The target was a protein-tyrosine-phosphatase from Blepharisma stoltei.

Target sequence: MYLLDEIEDGLYLGDKEQASQLNLLFKFKITHILIAGTGSGLEPYFSSRFVYKQLPIVDCPSFDILNYFDEATEFIEEAINSGGRVMVHCAQGISRSASIVIAYIMKQRCWNFRKAKLFVQYLHPPTKPNRGFAKQLEIYSRILSIREPASTTKRNASCACTLF

Starting minibinder: GVEILSVTPTILVFEITNRAGQAFVVRLTIPRASDMRRALRLLAEMAAAGDTPAGERRKQALARRLFRISDDIIWDPRPADEQ

The predicted pose of the binder on its target:
């Protein structure tokens, strides 16, 4: 049985091969699957069993992934808040899906990109957003700081980030 | 592995490696003594986890708990393969 990397309670990061293995998805009690990409091997294989969201993200530096971070992080938040368990994947689990998970961690913990990336990379070693996604994650960090700098959630109580 | 590099009353610095051998130096600011004791226990449990797949899963679960003790976390410079 393959391991599936858990980033937070109920949040998993993986690749298309892991996402195609129904026994693995059941073992980790996955309920929601976020597909970061389109094309071969990036299909909602088990749409009668899981709640899917698929985003047409292309792994190239010029692709506007920033435009998808809110939609992606909201899907993850809603799933976990409802008691679900979420797998986020792309083809290789390196850039597209890792970028989405990093964005989620930045939002949940009020961390800048560098902290969130290193945390995710510790838990999921292949993590390496492409250079354009890294720049867009830096921008998203600043957007998050502006929107809710005084968030009152317990886990976000230290999110008194200033603009940088 | 897991190696404690420095401990003061409020600062904990340690080195950890992930399952791919990438090394990270982590600095946590932990103002409460009870939280410092809990962090040190978690590090000791991580060090005691074996190199088996089950040991790596336990180390990862312990790390997630450890990093939630402090919101003021500094990850010291990147593993060599990130530079």
């Amino acid at each position: 049985m393959y391991l599936l990397d858990e980033i937070e309670d109920g949040l998993y990061l993986g690749d298309k091969e892991q996402a195609s293995q129904l026994n693995l998805l059941f073992k980790f009690k996955i309920t929601h699957i976020l597909i970061a990409g389109t094309g071969s091997g990036l299909e909602p294989y088990f749409s009668s069993r899981f709640v899917y969201k698929q985003l047409p993200i292309v792994d190239c530096p010029s692709f506007d992934i920033l435009n998808y971070f809110d939609e992606a992080t909201e899907f993850i938040e809603e799933a976990i808040n409802s008691g679900g368990r979420v797998m986020v994947h792309c083809a290789q689990g390196i850039s597209r899906s890792a970028s989405i998970v990093i964005a989620y961690i930045m939002k949940q913990r009020c961390w800048n990109f560098r902290k969130a990336k290193l945390f995710v990379q510790y838990l999921h070693p292949p993590t390496k957003p492409n250079r354009g996604f890294a720049k867009q994650l830096e921008i998203y960090s600043r957007i998050l700081s502006i929107r809710e700098p005084a968030s009152t959630t317990k886990r976000n109580a230290s999110c008194a980030c200033t603009l940088f | 592995g897991v190696e404690i590099l420095s401990v003061t009353p409020t600062i904990l610095v340690f080195e950890i490696t992930n399952r791919a051998g990438q090394a990270f130096v982590v600095r946590l600011t932990i103002p409460r003594a009870s939280d410092m004791r809990r962090a040190l226990r978690l590090l000791a449990e991580m060090a005691a986890a074996g190199d088996t797949p089950a040991g790596e899963r336990r180390k990862q679960a312990l790390a997630r708990r450890l990093f939630r003790i402090s919101d003021d976390i500094i990850w010291d410079p990147r593993p060599a393969d990130e530079q």

All structures and binding changes described here were predicted by a computational model, not observed in an experiment.

The first trial made four replacements in the binder: R19→K, R64→D, D76→I and E82→K. R19 and R64 had formed salt bridges with target D5 and E6, while D76 and E82 had little or no contact. Carrying these, the binder was probably far weaker than the parent sequence, meaning the best design so far, which stayed in place until beaten. No reliable pose emerged, but an aspartate facing target E6 may have been repelled.

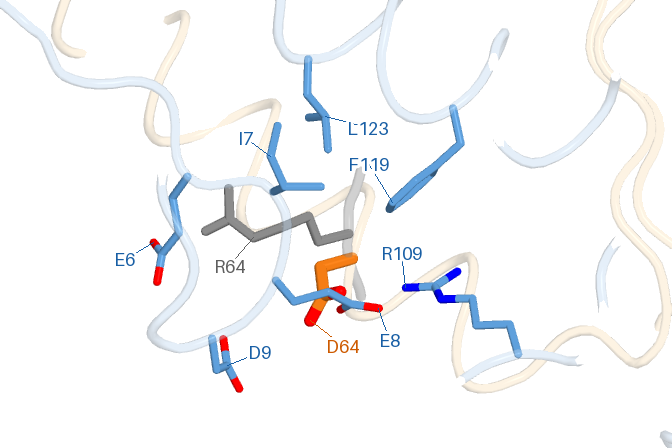
R64→D on the parent's pose near target E6, I7 and E8, with the old side chain gray, the new one orange and target residues blue. The close-ups each come from a single predicted structure, whose polar contacts are dashed; the text counts only contacts that most of the models share.

Next came A20→E, K59→R, D71→Y and D76→N. Binder A20 had rested on target P125, and the others only grazed the surface. Put simply, the set was predicted to make the binder stick much less tightly. E20 kept its contact, Y71 reached target R155 and N76 hydrogen-bonded to target R114, while binder W75 left target K115. These contacts did not clearly explain the drop.

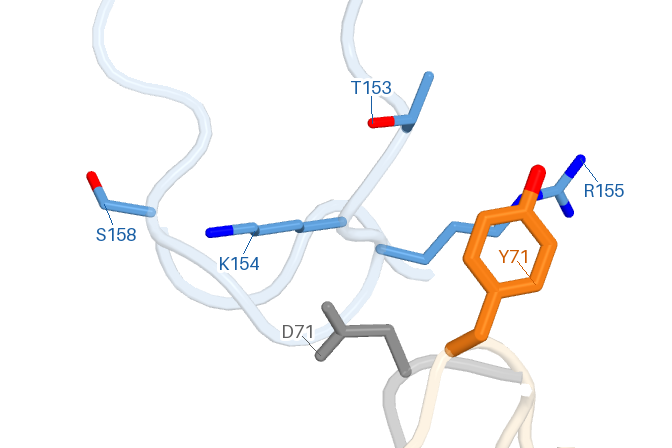
D71→Y beside target K154, R155 and S158.

Trial 3 combined A20→Y, Q60→F, R64→Y and R68→A. The first two positions had touched target P125 and L123, and the arginines had paired with target E6 and E8. The modelled binder engaged the target far less tightly than the parent sequence. Its placement was uncertain, though losing both partners for this acidic strand was a plausible cause.

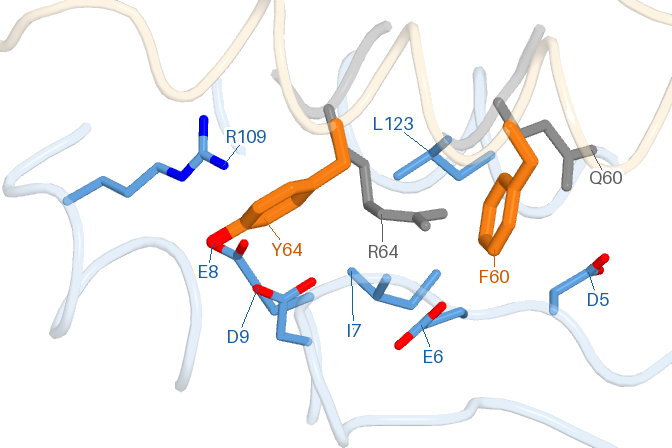
R64→Y and Q60→F on the parent's pose, near target E6, E8 and L123.

R19→S and Q60→Y changed the binder's partner for target D5 and its contact with target L123. The model expected binding to fall sharply. It found no dependable pose, perhaps partly because a short, neutral serine cannot form a salt bridge.

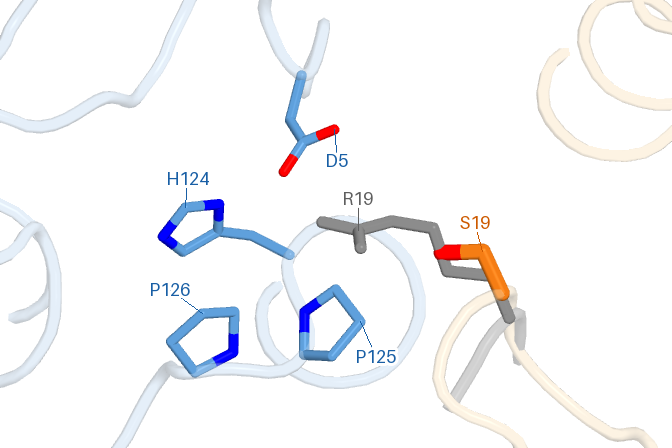
R19→S beside target D5 and P125.

Trial 5 introduced W75→F and P77→V in the binder's fourth strand. W75 had lain across target K115, L118, F119 and Y122, while P77 skimmed target R114. Predicted binding improved, and this became the parent sequence. In a shifted pose, F75 kept only target K115, V77 met target L118, and binder F67 gained target W111 and K115. A smaller ring and a residue better suited to a strand than proline may together have let the binder settle.

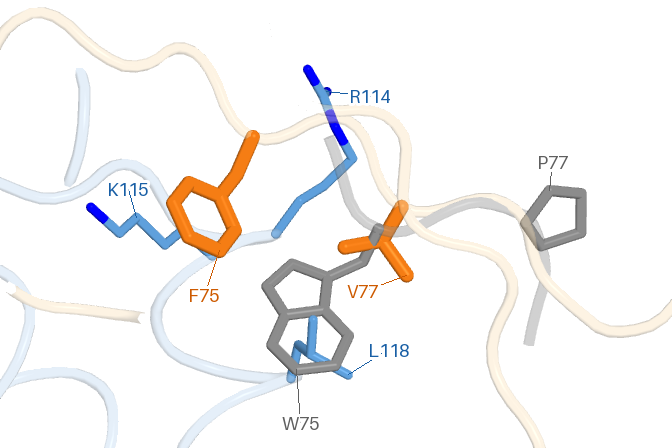
W75→F and P77→V near target R114, K115 and L118, with the old binder laid onto the new pose.

F67→K replaced a ring on the binder's second helix that nestled among target W111, K115, L118 and F119. It was computed to be strongly unfavorable for binding. The pose moved, and the lysine paired with target E8 but sat near the positive target R109. The new salt bridge apparently could not offset that repulsion and the lost hydrophobic packing.

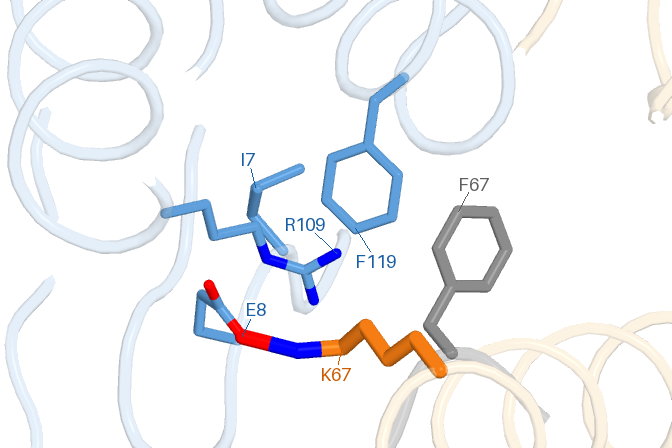
F67→K near target E8, R109 and F119, with the old binder laid onto the new pose.

Trial 7 paired A20→V, beside target P125, with R64→W, where arginine had hydrogen-bonded to the backbone of target E6. With both, the binder was predicted to be much weaker than the parent sequence. V20 stayed on the proline, while W64 bonded to the backbone of target I7 and touched E8, R109 and F119. That acidic edge may prefer a positive charge to extra bulk.

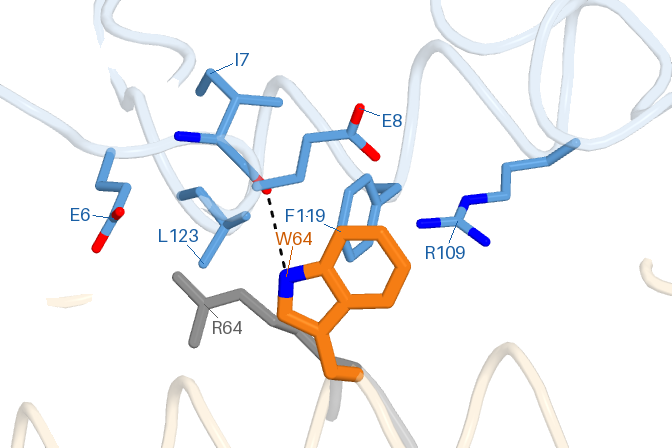
R64→W among target E6, I7, E8, R109 and F119.

Then came R19→K, A20→L, S70→D and F75→H. The first two positions had shared target P125, with R19 also bridging to D5; S70 had brushed target K115, and F75 had leaned on it. In the model, these made the binder stick far less tightly. K19 kept the salt bridge but lost a hydrogen bond to the backbone of target L123, and H75 left K115. Either loss could have mattered.

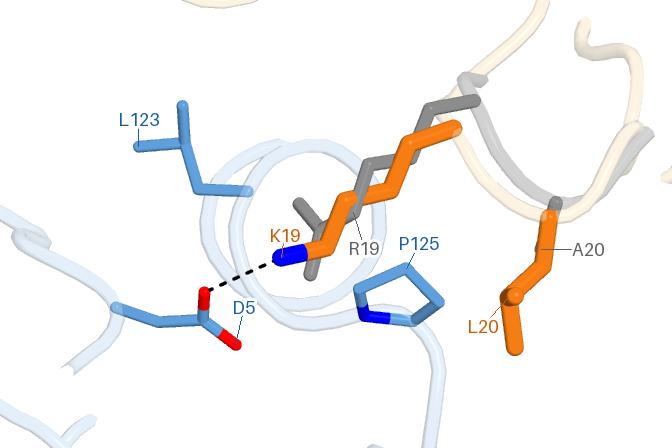
R19→K and A20→L beside target D5, L123 and P125.

Trial 9 made F24→L and R64→V. Binder F24 had covered target L118 and Q121, and R64 had spanned target E6, F119 and L123. This binder was expected to engage the target much less tightly than the parent sequence. It could not be placed with confidence; valine's lack of reach and charge was one possible reason.

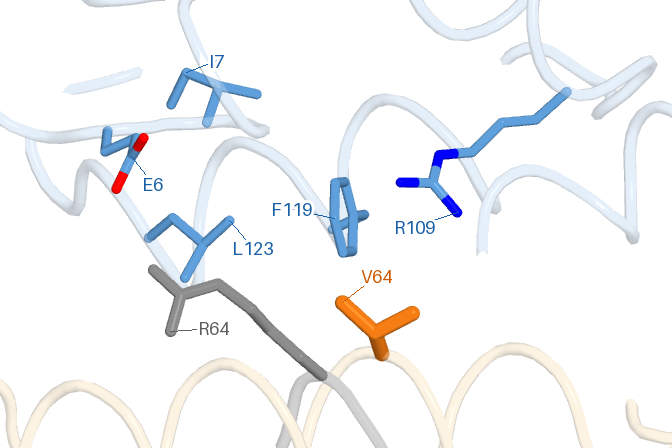
R64→V near target E6, F119 and L123.

F24→L returned with F67→A, R68→H and D71→E. Both phenylalanines had touched target L118, R68 had lain against target R109 and W111, and D71 had no stable partner. The model expected a steep fall in binding. In the altered pose, L24 moved to target Y122 and H68 hydrogen-bonded to target E8 and R109, but A67 made only a backbone bond. Losing that ring again looked costly, though it was not isolated here.

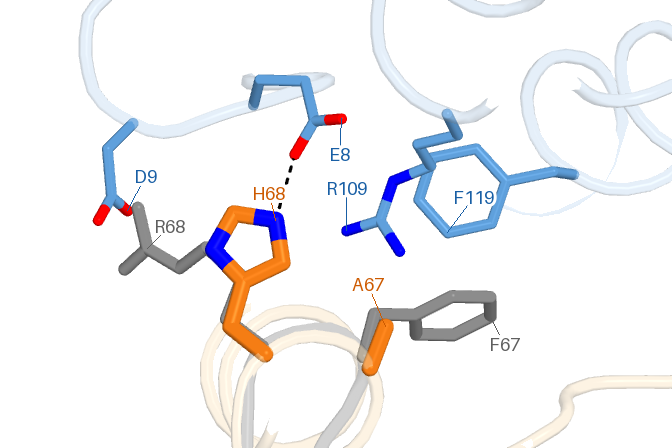
F67→A and R68→H near target E8, R109 and F119, with the old binder laid onto the new pose.

Trial 11 brought Q22→Y and F75→E. Binder Q22 had hydrogen-bonded to the backbone of target P125, and F75 had rested on target K115. Computed binding deteriorated greatly. The binder shifted, with Y22 still against the proline but lacking the bond. E75 formed no salt bridge with the lysine, suggesting that this position suited nonpolar packing.

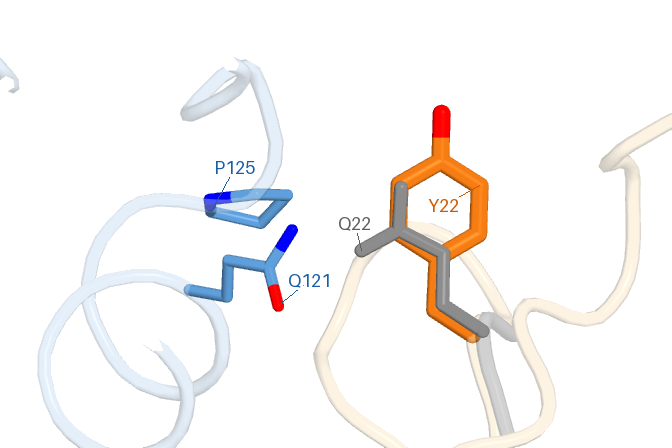
Q22→Y beside target Q121 and P125.

The next trial combined N18→L, V26→F, A63→Y and V77→E. Binder N18 had bonded to the backbone of target Q121, A63 had touched target Y122, and both valines had touched target L118. The combination was predicted to be highly unfavorable. Without a trustworthy pose, no single replacement could be blamed, although a charge beside leucine seemed a poor match.

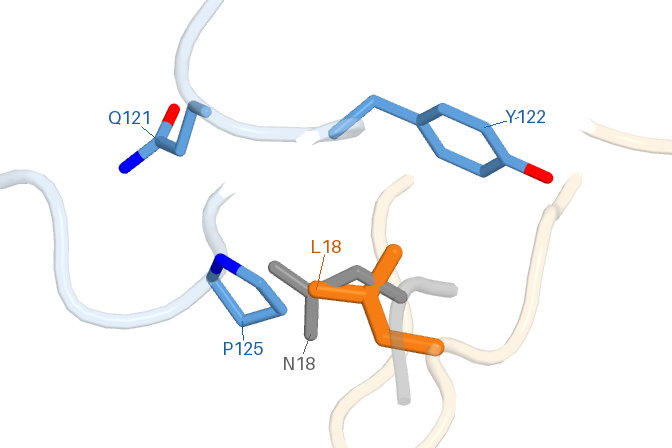
N18→L beside target Q121, Y122 and P125.

Q22→L and K59→M altered the binder's hydrogen bond to target P125 and a glancing contact with target Y122. Carrying them, the binder was probably far weaker than the parent sequence, by the model's estimate. L22 scarcely reached the proline and M59 gained nothing, so lost contact around P125 was a likely contributor.

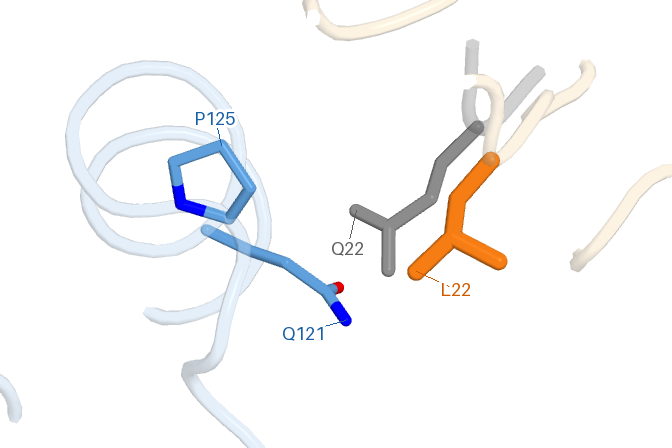
Q22→L beside target Q121 and P125.

Trial 14 made N18→R and Q22→F, replacing amides that had bonded to the target backbone at Q121 and P125. Put simply, the binder was predicted to stick about as before, and the pair was not kept. R18 bonded to the backbone of target Y122, while F22 lay on target P125 and P126. These new contacts may have balanced the lost bonds.

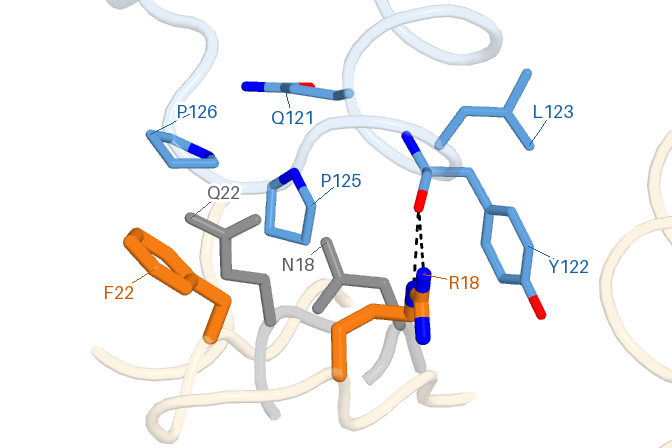
N18→R and Q22→F near target Q121, Y122, P125 and P126.

F24→I alone replaced the binder's ring over target L118 and Q121. The modelled binder engaged the target about as tightly as the parent sequence, which was retained. I24 still touched L118, suggesting that a nonaromatic hydrophobic side chain could serve here.

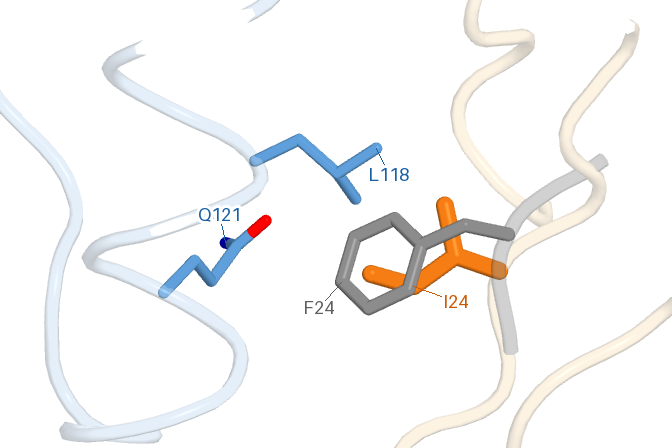
F24→I beside target L118 and Q121.

Trial 16 introduced N18→Y, R19→Q, D71→Q and D76→E. N18 had bonded to target Q121, R19 and D76 had paired with target D5 and R114, and D71 had no lasting contact. The model expected binding to drop heavily. No pose was convincing, but removing the charge facing D5 may have contributed.

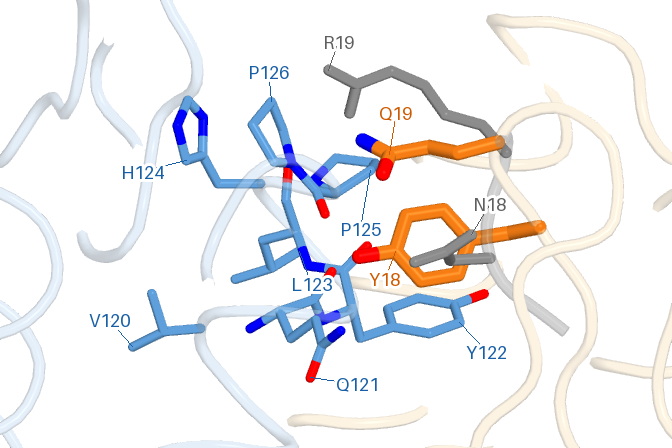
N18→Y and R19→Q on the parent's pose, near target Q121, Y122, L123 and P125.

A63→Y was then tried alone, where the binder's alanine had touched only target Y122. Predicted binding improved over the parent sequence, and the replacement was carried forward. As the pose adjusted, Y63 fitted against target F119, Y122 and L123 and hydrogen-bonded to the backbone of F119. Tyrosine probably filled a hydrophobic space while satisfying its hydroxyl. The loss in trial 12 therefore seemed to involve its companions.

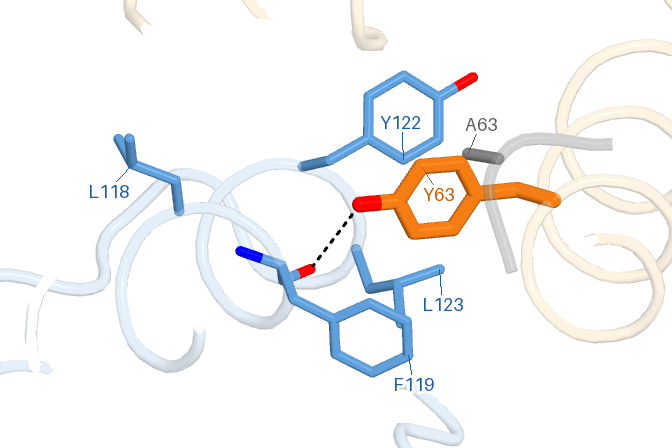
A63→Y among target F119, Y122 and L123, with the old binder laid onto the new pose.

Trial 18 made T17→R, K59→R, D72→E and I74→D. The first two positions had grazed target Y122, and the others had no consistent contact. The set was computed to be favorable for binding and was kept. D74 formed a salt bridge with target K115, and binder D76 regained one with target R114, while the other replacements added no contacts. Matching this basic patch was the likeliest explanation, though no variant isolated it.

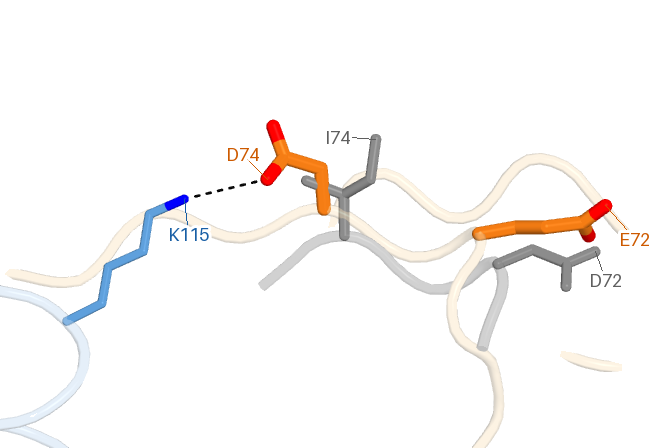
I74→D and D72→E near target K115.

That design was the best overall, predicted to bind far better than the start, with a confidently modelled interface. It carried T17→R, K59→R, A63→Y, D72→E, I74→D, W75→F and P77→V.

Final sequence: GVEILSVTPTILVFEIRNRAGQAFVVRLTIPRASDMRRALRLLAEMAAAGDTPAGERRRQALYRRLFRISDEIDFDVRPADEQ

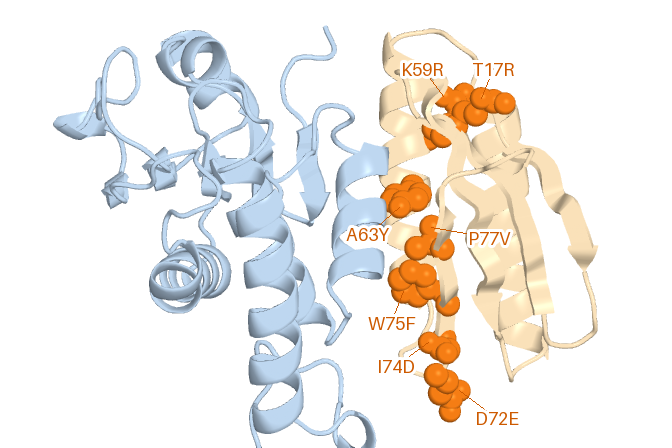
The final complex, with the target pale blue, the binder pale orange and side chains that differ from the start as orange spheres.

Overall, the predictions favored a hydrophobic center with charged flanks. In the center, binder Y63, F67 and F75 supplied aromatic rings and V77 a small nonpolar group, together covering target W111, K115, L118, F119, Y122 and L123. Binder position 24 accepted phenylalanine or isoleucine. On one flank, binder arginines 19, 64 and 68 matched target D5, E6 and E8; on the other, binder aspartates 74 and 76 matched target K115 and R114. Binder N18 and Q22 held the target backbone around Q121 and P125, where arginine and phenylalanine together did about as well.

The predictions argued most directly against lysine in place of binder F67. They also disfavored every variant that replaced binder R19, A20 or R64, or put histidine or glutamate at position 75, although those replacements always came with others.